# Side-chain changes in a minibinder against a Plasmodiophoridae UBC domain

A phenylalanine stands out on one helix of the target, a UBC core domain-containing protein from Plasmodiophoridae. Leucines and glutamates follow it along the helix, and a neighboring loop adds acidic and hydrophobic side chains. The binder facing this site is a 66-residue helical miniprotein.

Target sequence: MTDNYVVPRNFKLLEELESGEKGISSGKHAGWVSYGVDGDDILLTNWNATIILGERIYSLKVVAGPNYPMKPPEVRFVTKIALPQYVDAKGMVTSQLPAIARWKPSMGIADVLCSLREAMAGTSRIPQPPPDATF

Starting binder: MSAFDKLYKDFVKDLKKLLKEGKLSKKQFKEAKKAGRDKLLSYRKQGARGFRYLRIFFAFTLMYYQ

Predicted structure:
Amino acid sequence: MTDNYVVPRNFKLLEELESGEKGISSGKHAGWVSYGVDGDDILLTNWNATIILGERIYSLKVVAGPNYPMKPPEVRFVTKIALPQYVDAKGMVTSQLPAIARWKPSMGIADVLCSLREAMAGTSRIPQPPPDATF
Amino acid sequence: MSAFDKLYKDFVKDLKKLLKEGKLSKKQFKEAKKAGRDKLLSYRKQGARGFRYLRIFFAFTLMYYQ
């Protein structure tokens, strides 16, 4: 069965705001991933996200463009990270990330951030920049 | 009148304007008004966060019909 029905961008993002501000509450990423929008971004385009892994706290920016959710959100790290398979030199998360590579409009910001945290946790120990370094 | 009740009253007023302009049907008006009331009841339980979400929900609903 193919599901071609898509919730309109704006209403989908409002639902994501409600759940993201509360943070991920179940599964192995529970308590370690949150996201939301600061201020009066009524169109819910520019998001802040936090991923906690081990003793490190990562701040990210997420952009839900006008074609979201037909296209995946853009995600970039503010906190510096060495993860070359999935994060380029500018801090942008690449299309190699599983949730982005296999993006479906039924997915959301939570799916991308959780996929990213999985990738971060699954990578062999790579020397990391200082925890307060940024891109 | 509460800030939530005033926000809903203004939303219904704006929906009535759109109905008069032919931008939504009577069926759509009834459905949008009901959905707005359901969100009011749900969001009022969440305090300041709920008020913000309700404002956004009403804005998106009105934008959808314009």
């Amino acid at each position: 069965m193919t599901d071609n029905y898509v919730v309109p961008r704006n209403f989908k993002l409002l639902e994501e705001l409600e759940s993201g501000e509360k943070g991920i509450s179940s599964g192995k990423h529970a308590g370690w991933v949150s996201y939301g929008v600061d201020g009066d971004d009524i169109l819910l385009t520019n998001w802040n996200a936090t991923i906690i892994l081990g003793e490190r706290i990562y701040s990210l920016k997420v952009v839900a463009g006008p074609n979201y959710p037909m296209k995946p959100p853009e995600v970039r790290f503010v906190t510096k990270i060495a993860l070359p398979q999935y994060v380029d030199a500018k801090g942008m998360v690449t299309s190699q990330l599983p949730a982005i590579a296999r993006w479906k409009p039924s997915m959301g910001i939570a799916d991308v951030l959780c996929s990213l945290r999985e990738a971060m946790a699954g990578t062999s120990r790579i020397p990391q920049p200082p925890p307060d370094a940024t891109f | 009148m509460s800030a939530f009740d005033k926000l809903y009253k203004d939303f219904v007023k704006d929906l009535k304007k759109l109905l008069k302009e032919g931008k939504l049907s009577k069926k759509q008006f009834k459905e949008a008004k009901k959905a707005g009331r359901d969100k009011l009841l749900s969001y009022r339980k969440q305090g300041a966060r709920g008020f913000r979400y309700l404002r956004i929900f009403f804005a998106f609903t009105l934008m959808y019909y314009q």

All structures and effects here come from computational prediction, and none has been confirmed by experiment.

At the start, the binder's third helix makes most of the contacts. Its I56, F57 and F60 cover the target's patch around F11, L14 and L44, while R49, R52 and Y53 meet target E21. From the second helix, Y43 reaches target E18. Each mutant is compared with the parent sequence, meaning the best design so far, and all changes are in the binder.

## Y53H

Y53H underperforms in silico by a wide margin. The parent's tyrosine lies against target L14, L17, E18 and E21 and hydrogen bonds to E21, whereas the mutant has no reliable placement. Histidine is shorter and more polar, so it probably cannot provide both the packing and the bond.

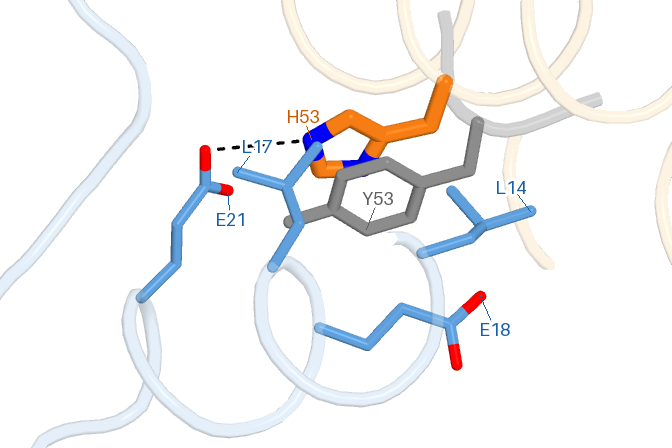
Y53H near target L14, L17, E18 and E21, with the old side chain in gray, the new one in orange and the target's residues in blue. These views use one predicted model apiece and draw its polar contacts as dashes; the text goes by what most predictions agree on, which may be fewer bonds.

## Y53E and F60Y

Predicted binding is sharply reduced with Y53E and F60Y, and the model cannot settle on a complex. Glutamate at 53 would bring negative charge up to target E18 and E21. Tyrosine adds a hydroxyl where F60 touches target N10, F11 and L44. Either could be responsible.

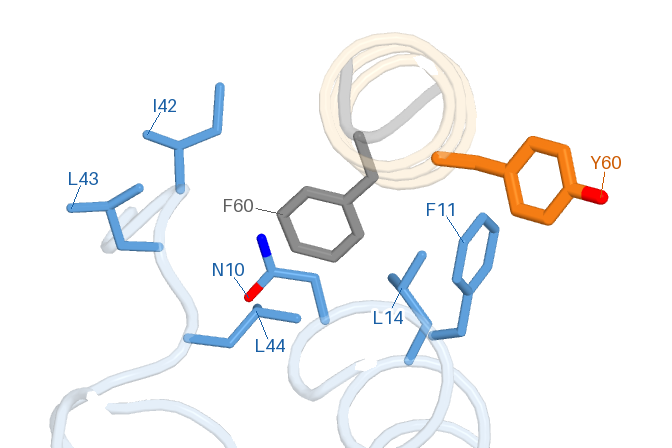
F60Y with target N10, F11, L14, I42, L43 and L44.

## Y43S and F60Q

Y43S with F60Q comes out behind in the prediction. The pose is uncertain, but serine is likely too short to keep Y43's hydrogen bond to target E18, and glutamine puts a polar amide against a mostly hydrophobic patch. The two effects cannot be separated.

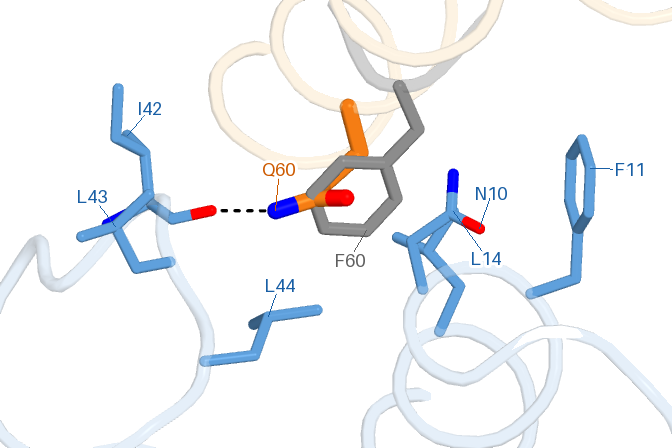
F60Q beside target N10, F11, L14, I42, L43 and L44.

## I56F

I56F outperforms the parent sequence by a wide margin in silico. Isoleucine packs only against target L14, while phenylalanine also reaches L17, I42 and L44, and binder F60 picks up L14 too. The larger side chain appears to fill the hydrophobic space between the target's helix and loop. I56F is carried forward.

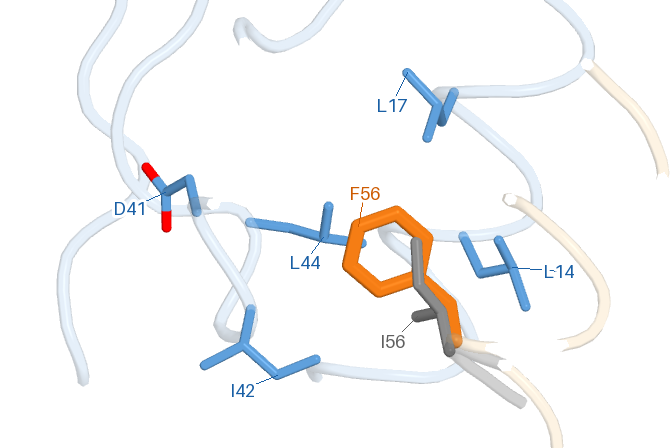
I56F among target L14, L17, D41, I42 and L44.

## T61N

T61N is computed to be strongly unfavorable. Both threonine and asparagine only graze target F11, and binder F60 even gains a contact with target I42, so the contacts do not explain the loss. The parent keeps T61.

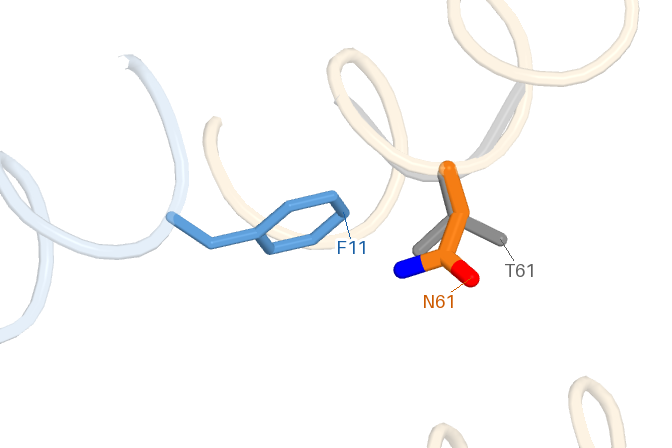
T61N next to target F11.

## K39L and R52N

K39L with R52N is far inferior by the score and yields no dependable pose. K39 only brushes target E18, but R52 forms a salt bridge with E21, which a short, neutral asparagine cannot replace. That is the likelier cause, although both changes remove positive charge near an acidic surface.

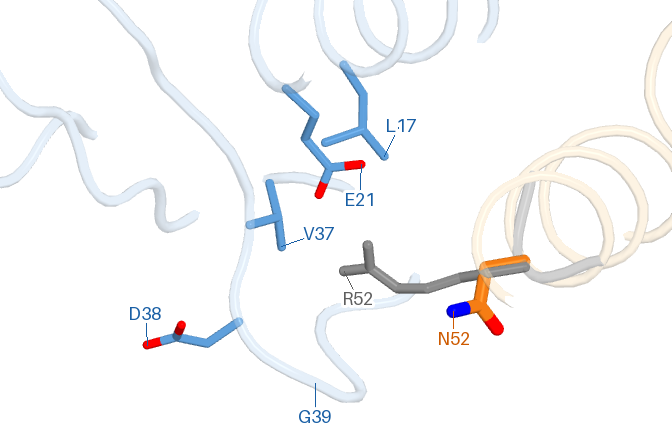
R52N, laid onto the earlier design's pose, with target L17, E21, V37, D38 and G39.

## K39S and F56L

With K39S and F56L, predicted binding is greatly reduced. The binder's position becomes uncertain. Leucine may fall short of spanning target L14, L17, I42 and L44 as F56 does, though the loss of the lysine near E18 could also contribute.

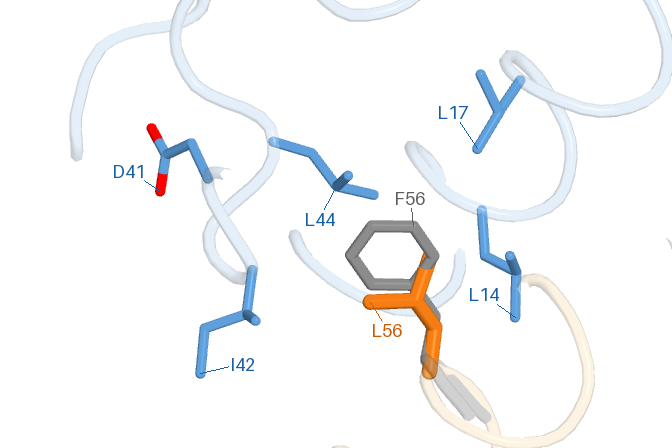
F56L with target L14, L17, D41, I42 and L44.

## A32S

A32S leaves predicted binding essentially unchanged. Neither side chain at this position on the second helix keeps any steady contact with the target, which fits a neutral result. The parent retains alanine.

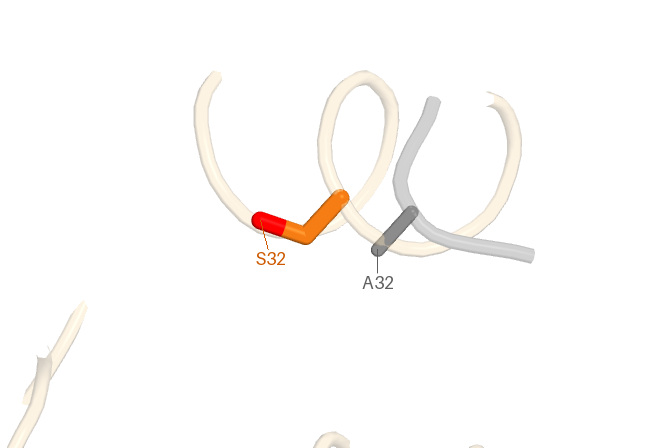
A32S, with no target residue close enough to be drawn.

## T61Q

T61Q comes out far behind in the prediction. Yet glutamine packs against target F11 more fully than threonine does, binder R55 gains a salt bridge to target D40, and binder A59 and Y64 reach target I42 and V7. The loss is unexplained by these contacts, a reminder that a busier interface need not be a better one.

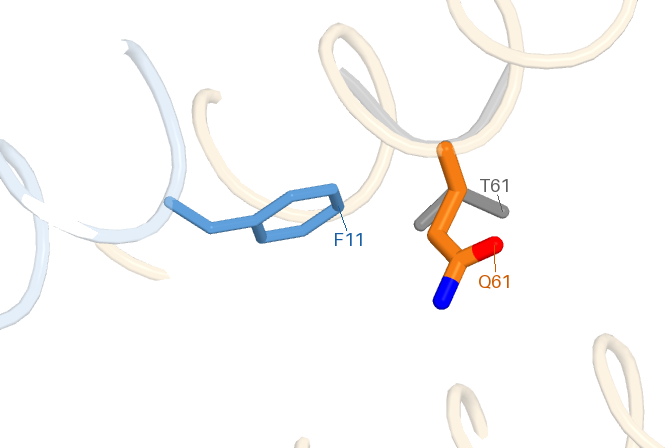
T61Q beside target F11.

## F57N and F60M

Together, F57N and F60M underperform heavily in silico. In the parent, both rings rest on target F11 and L14, with F60 extending to N10 and L44. The mutant cannot be placed with confidence. Polar asparagine seems the poorer match for this patch, but methionine's part is unknown.

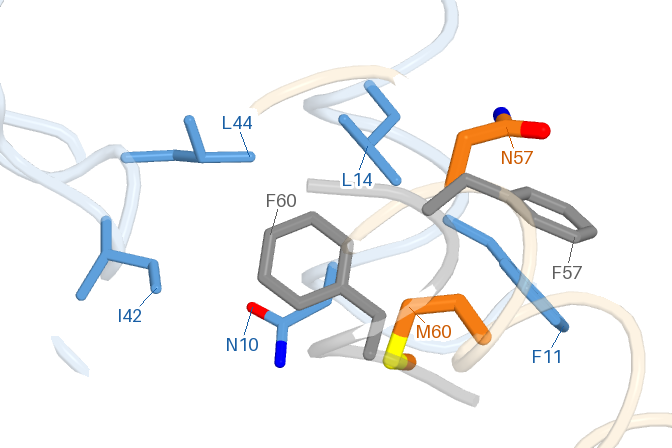
F57N and F60M with target N10, F11, L14, I42 and L44.

## Y53D

Y53D is computed to be highly unfavorable, and no trustworthy pose emerges. Aspartate gives up the ring that covers target L14 and L17 and would put a carboxylate near E18 and E21. Lost packing and charge repulsion are both plausible causes.

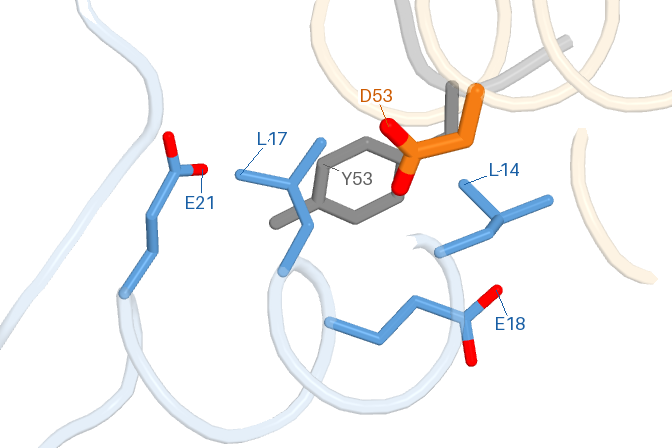
Y53D near target L14, L17, E18 and E21.

## F56I and F57Y

The F56I, F57Y mutant is inferior by the score. Back at 56, isoleucine touches target L14 and L44 but misses L17 and I42, although binder F60 now reaches I42. Tyrosine at 57 keeps the contacts with target F11 and L14. Undoing I56F could account for the decline, so this says little against the tyrosine.

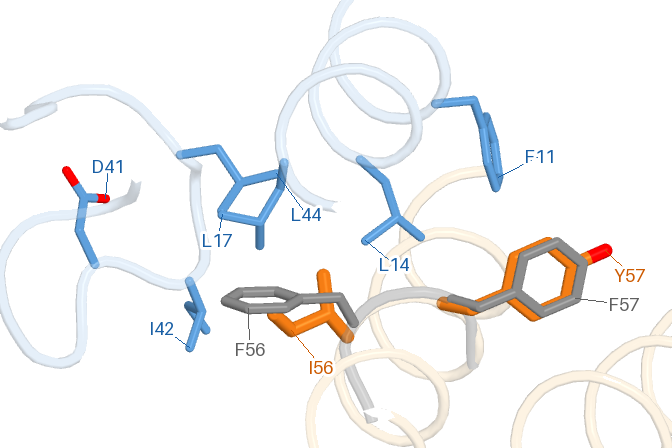
F56I and F57Y among target F11, L14, L17, D41, I42 and L44.

## Q28E and Y53F

Predicted binding is much reduced by Q28E with Y53F. Position 28 stays clear of the target. F53 still packs against target L14, L17 and E18, but loses both the packing and the hydrogen bond with E21. This points to the tyrosine's hydroxyl, although an indirect effect of the new charge at 28 remains possible.

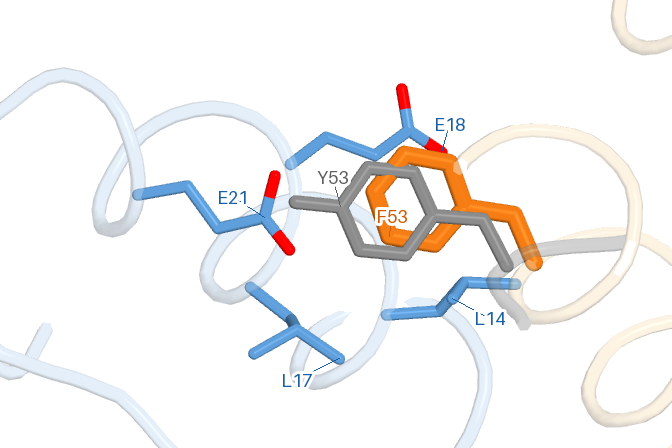
Y53F with target L14, L17, E18 and E21.

## K39R and F60L

K39R with F60L comes out a long way behind in the prediction. R39 forms a salt bridge with target E18, while L60 keeps target N10 and F11 but trades L14 and L44 for I42. Elsewhere, binder R55 and F56 meet target D40, A59 meets I42, and R49 loses its salt bridge to E21. Poorer coverage of the hydrophobic patch may outweigh the gains, but neither change is tested alone.

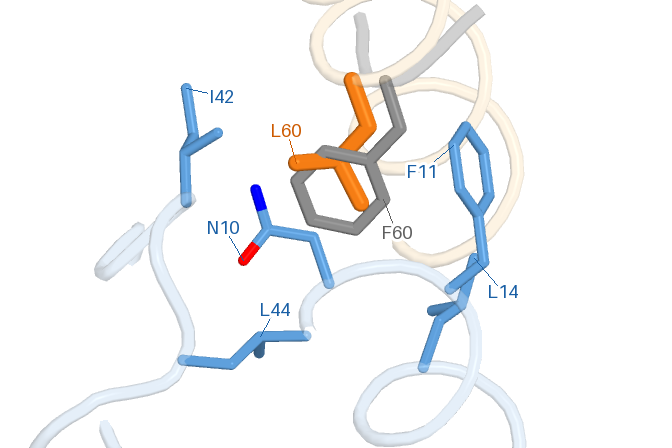
F60L beside target N10, F11, L14, I42 and L44.

## F56M and F60I

F56M with F60I is superior by the score. Methionine keeps target L14, L17 and L44 and exchanges I42 for D40, while I60 holds N10, F11 and L14 and releases L44. Binder R52 and R55 gain salt bridges to target D40, and A59 packs against I42. Meanwhile, binder R49 loses target E21 and Y53 loses L14.

A long, flexible methionine paired with a compact isoleucine may let the helix settle against the acidic loop while still covering L14. The credit belongs to the pair, and both changes enter the parent sequence.

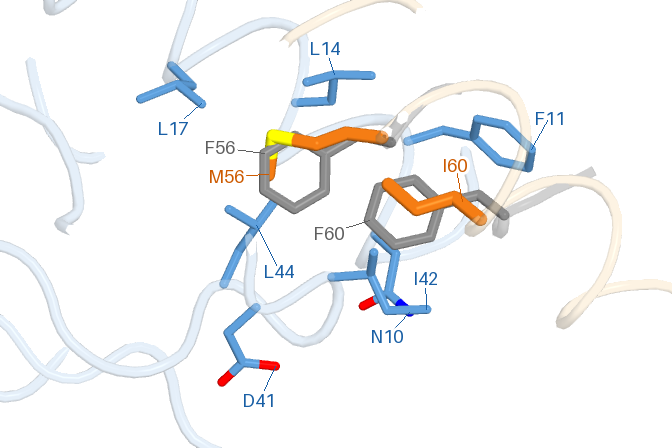
F56M and F60I among target N10, F11, L14, L17, D41, I42 and L44.

## R52K and T61P

R52K with T61P is computed to be very unfavorable, leaving the binding mode unresolved. The parent's R52 bridges target E21 and D40 and hydrogen bonds to the backbone of V37 and G39. Lysine keeps the charge but lacks arginine's broad array of donors. Proline at 61, near target F11, could also distort the binder's helix, so the cause is ambiguous.

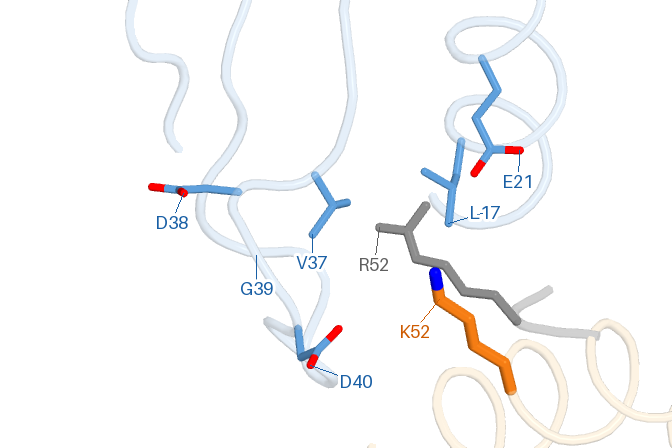
R52K with target L17, E21, V37, D38, G39 and D40.

## R52V

On its own, R52V greatly reduces predicted binding. Valine makes no lasting contact with the target, so the arginine's salt bridges and backbone hydrogen bonds all disappear, along with the bridge from binder R55 to target D40. R52 appears to anchor this end of the interface.

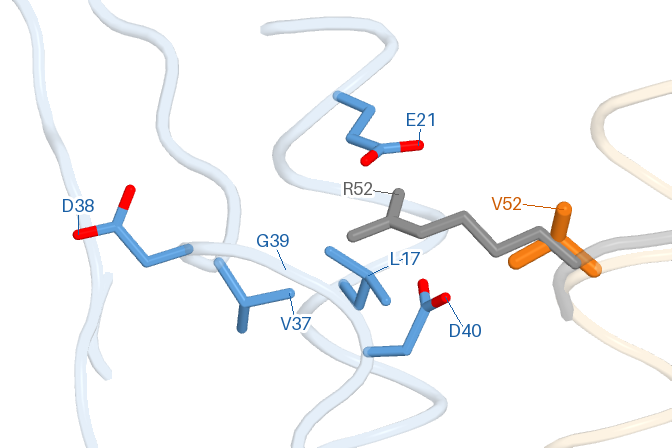
R52V near target L17, E21, V37, D38, G39 and D40.

## R52A and F57L

R52A plus F57L underperforms badly in silico, with no well-defined complex. Alanine cannot supply R52's polar network, and leucine offers target F11 and L14 less surface than F57 does. Given R52V, losing the arginine may be enough, which leaves leucine's effect open.

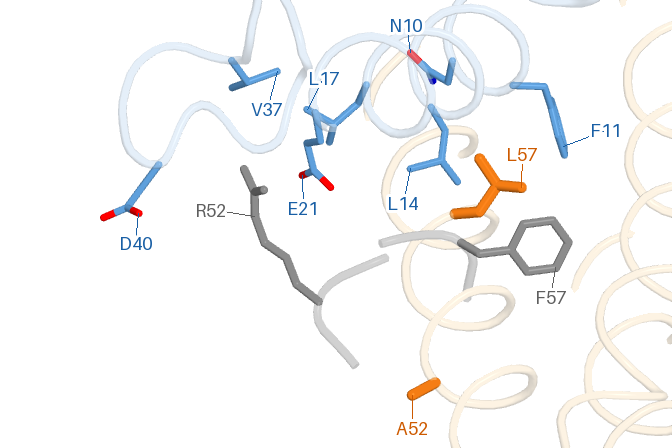
R52A and F57L with target N10, F11, L14, L17, E21, V37 and D40.

## Y53M and M56L

The Y53M, M56L mutant is markedly inferior by the score. M53 packs against target L14, L17 and E18 but loses E21 and its hydrogen bond. L56 keeps L14 and D40 and takes up I42, which binder A59 releases, but it no longer reaches L17 or L44. Both the missing hydroxyl and the shorter reach could contribute.

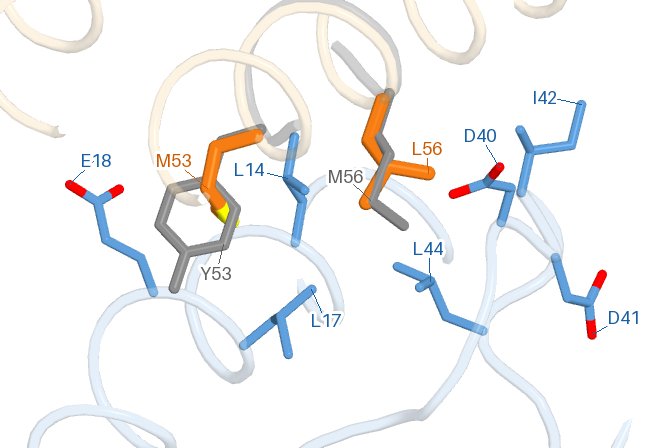
Y53M and M56L among target L14, L17, E18, D40, D41, I42 and L44.

## The design with I56M and F60I

The best design overall differs from the start by I56M, reached by way of phenylalanine, and F60I. It comes out far ahead of the start in the prediction, with a confidently modelled interface.

Final binder: MSAFDKLYKDFVKDLKKLLKEGKLSKKQFKEAKKAGRDKLLSYRKQGARGFRYLRMFFAITLMYYQ

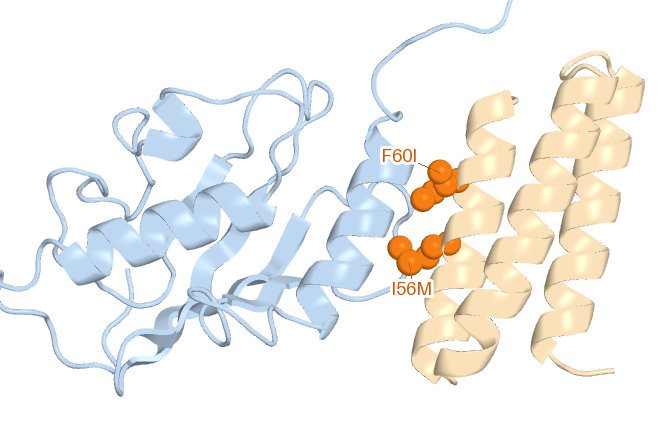
The whole final complex, with the target in pale blue, the binder in pale orange and the side chains that differ from the start as orange spheres.

## What this target wants from a binder

On the polar side, the predictions favor arginine at binder position 52, linking target E21, D40 and the loop backbone, and tyrosine at 53, combining packing with a hydrogen bond to E21. Every mutant that replaces either falls far behind. Binder Y43 and R55 add polar contacts with target E18 and D40, though their individual worth is untested.

On the hydrophobic side, the predictions favor a side chain at 56 that reaches across target L14, L17 and L44: phenylalanine or, better, methionine paired with isoleucine at 60. F57 and I60 cover target F11 and L14, while binder A59 and M63 meet target I42, and Y64 rests on P8 and F11.

The computed results argue against acidic residues at 53, shorter branched residues at 56 and amides in place of T61. Polar replacements at 57 and 60 also look unpromising, though they appear only alongside other changes. Extra contacts alone are a poor guide, since several mutants gain salt bridges and still lose predicted binding.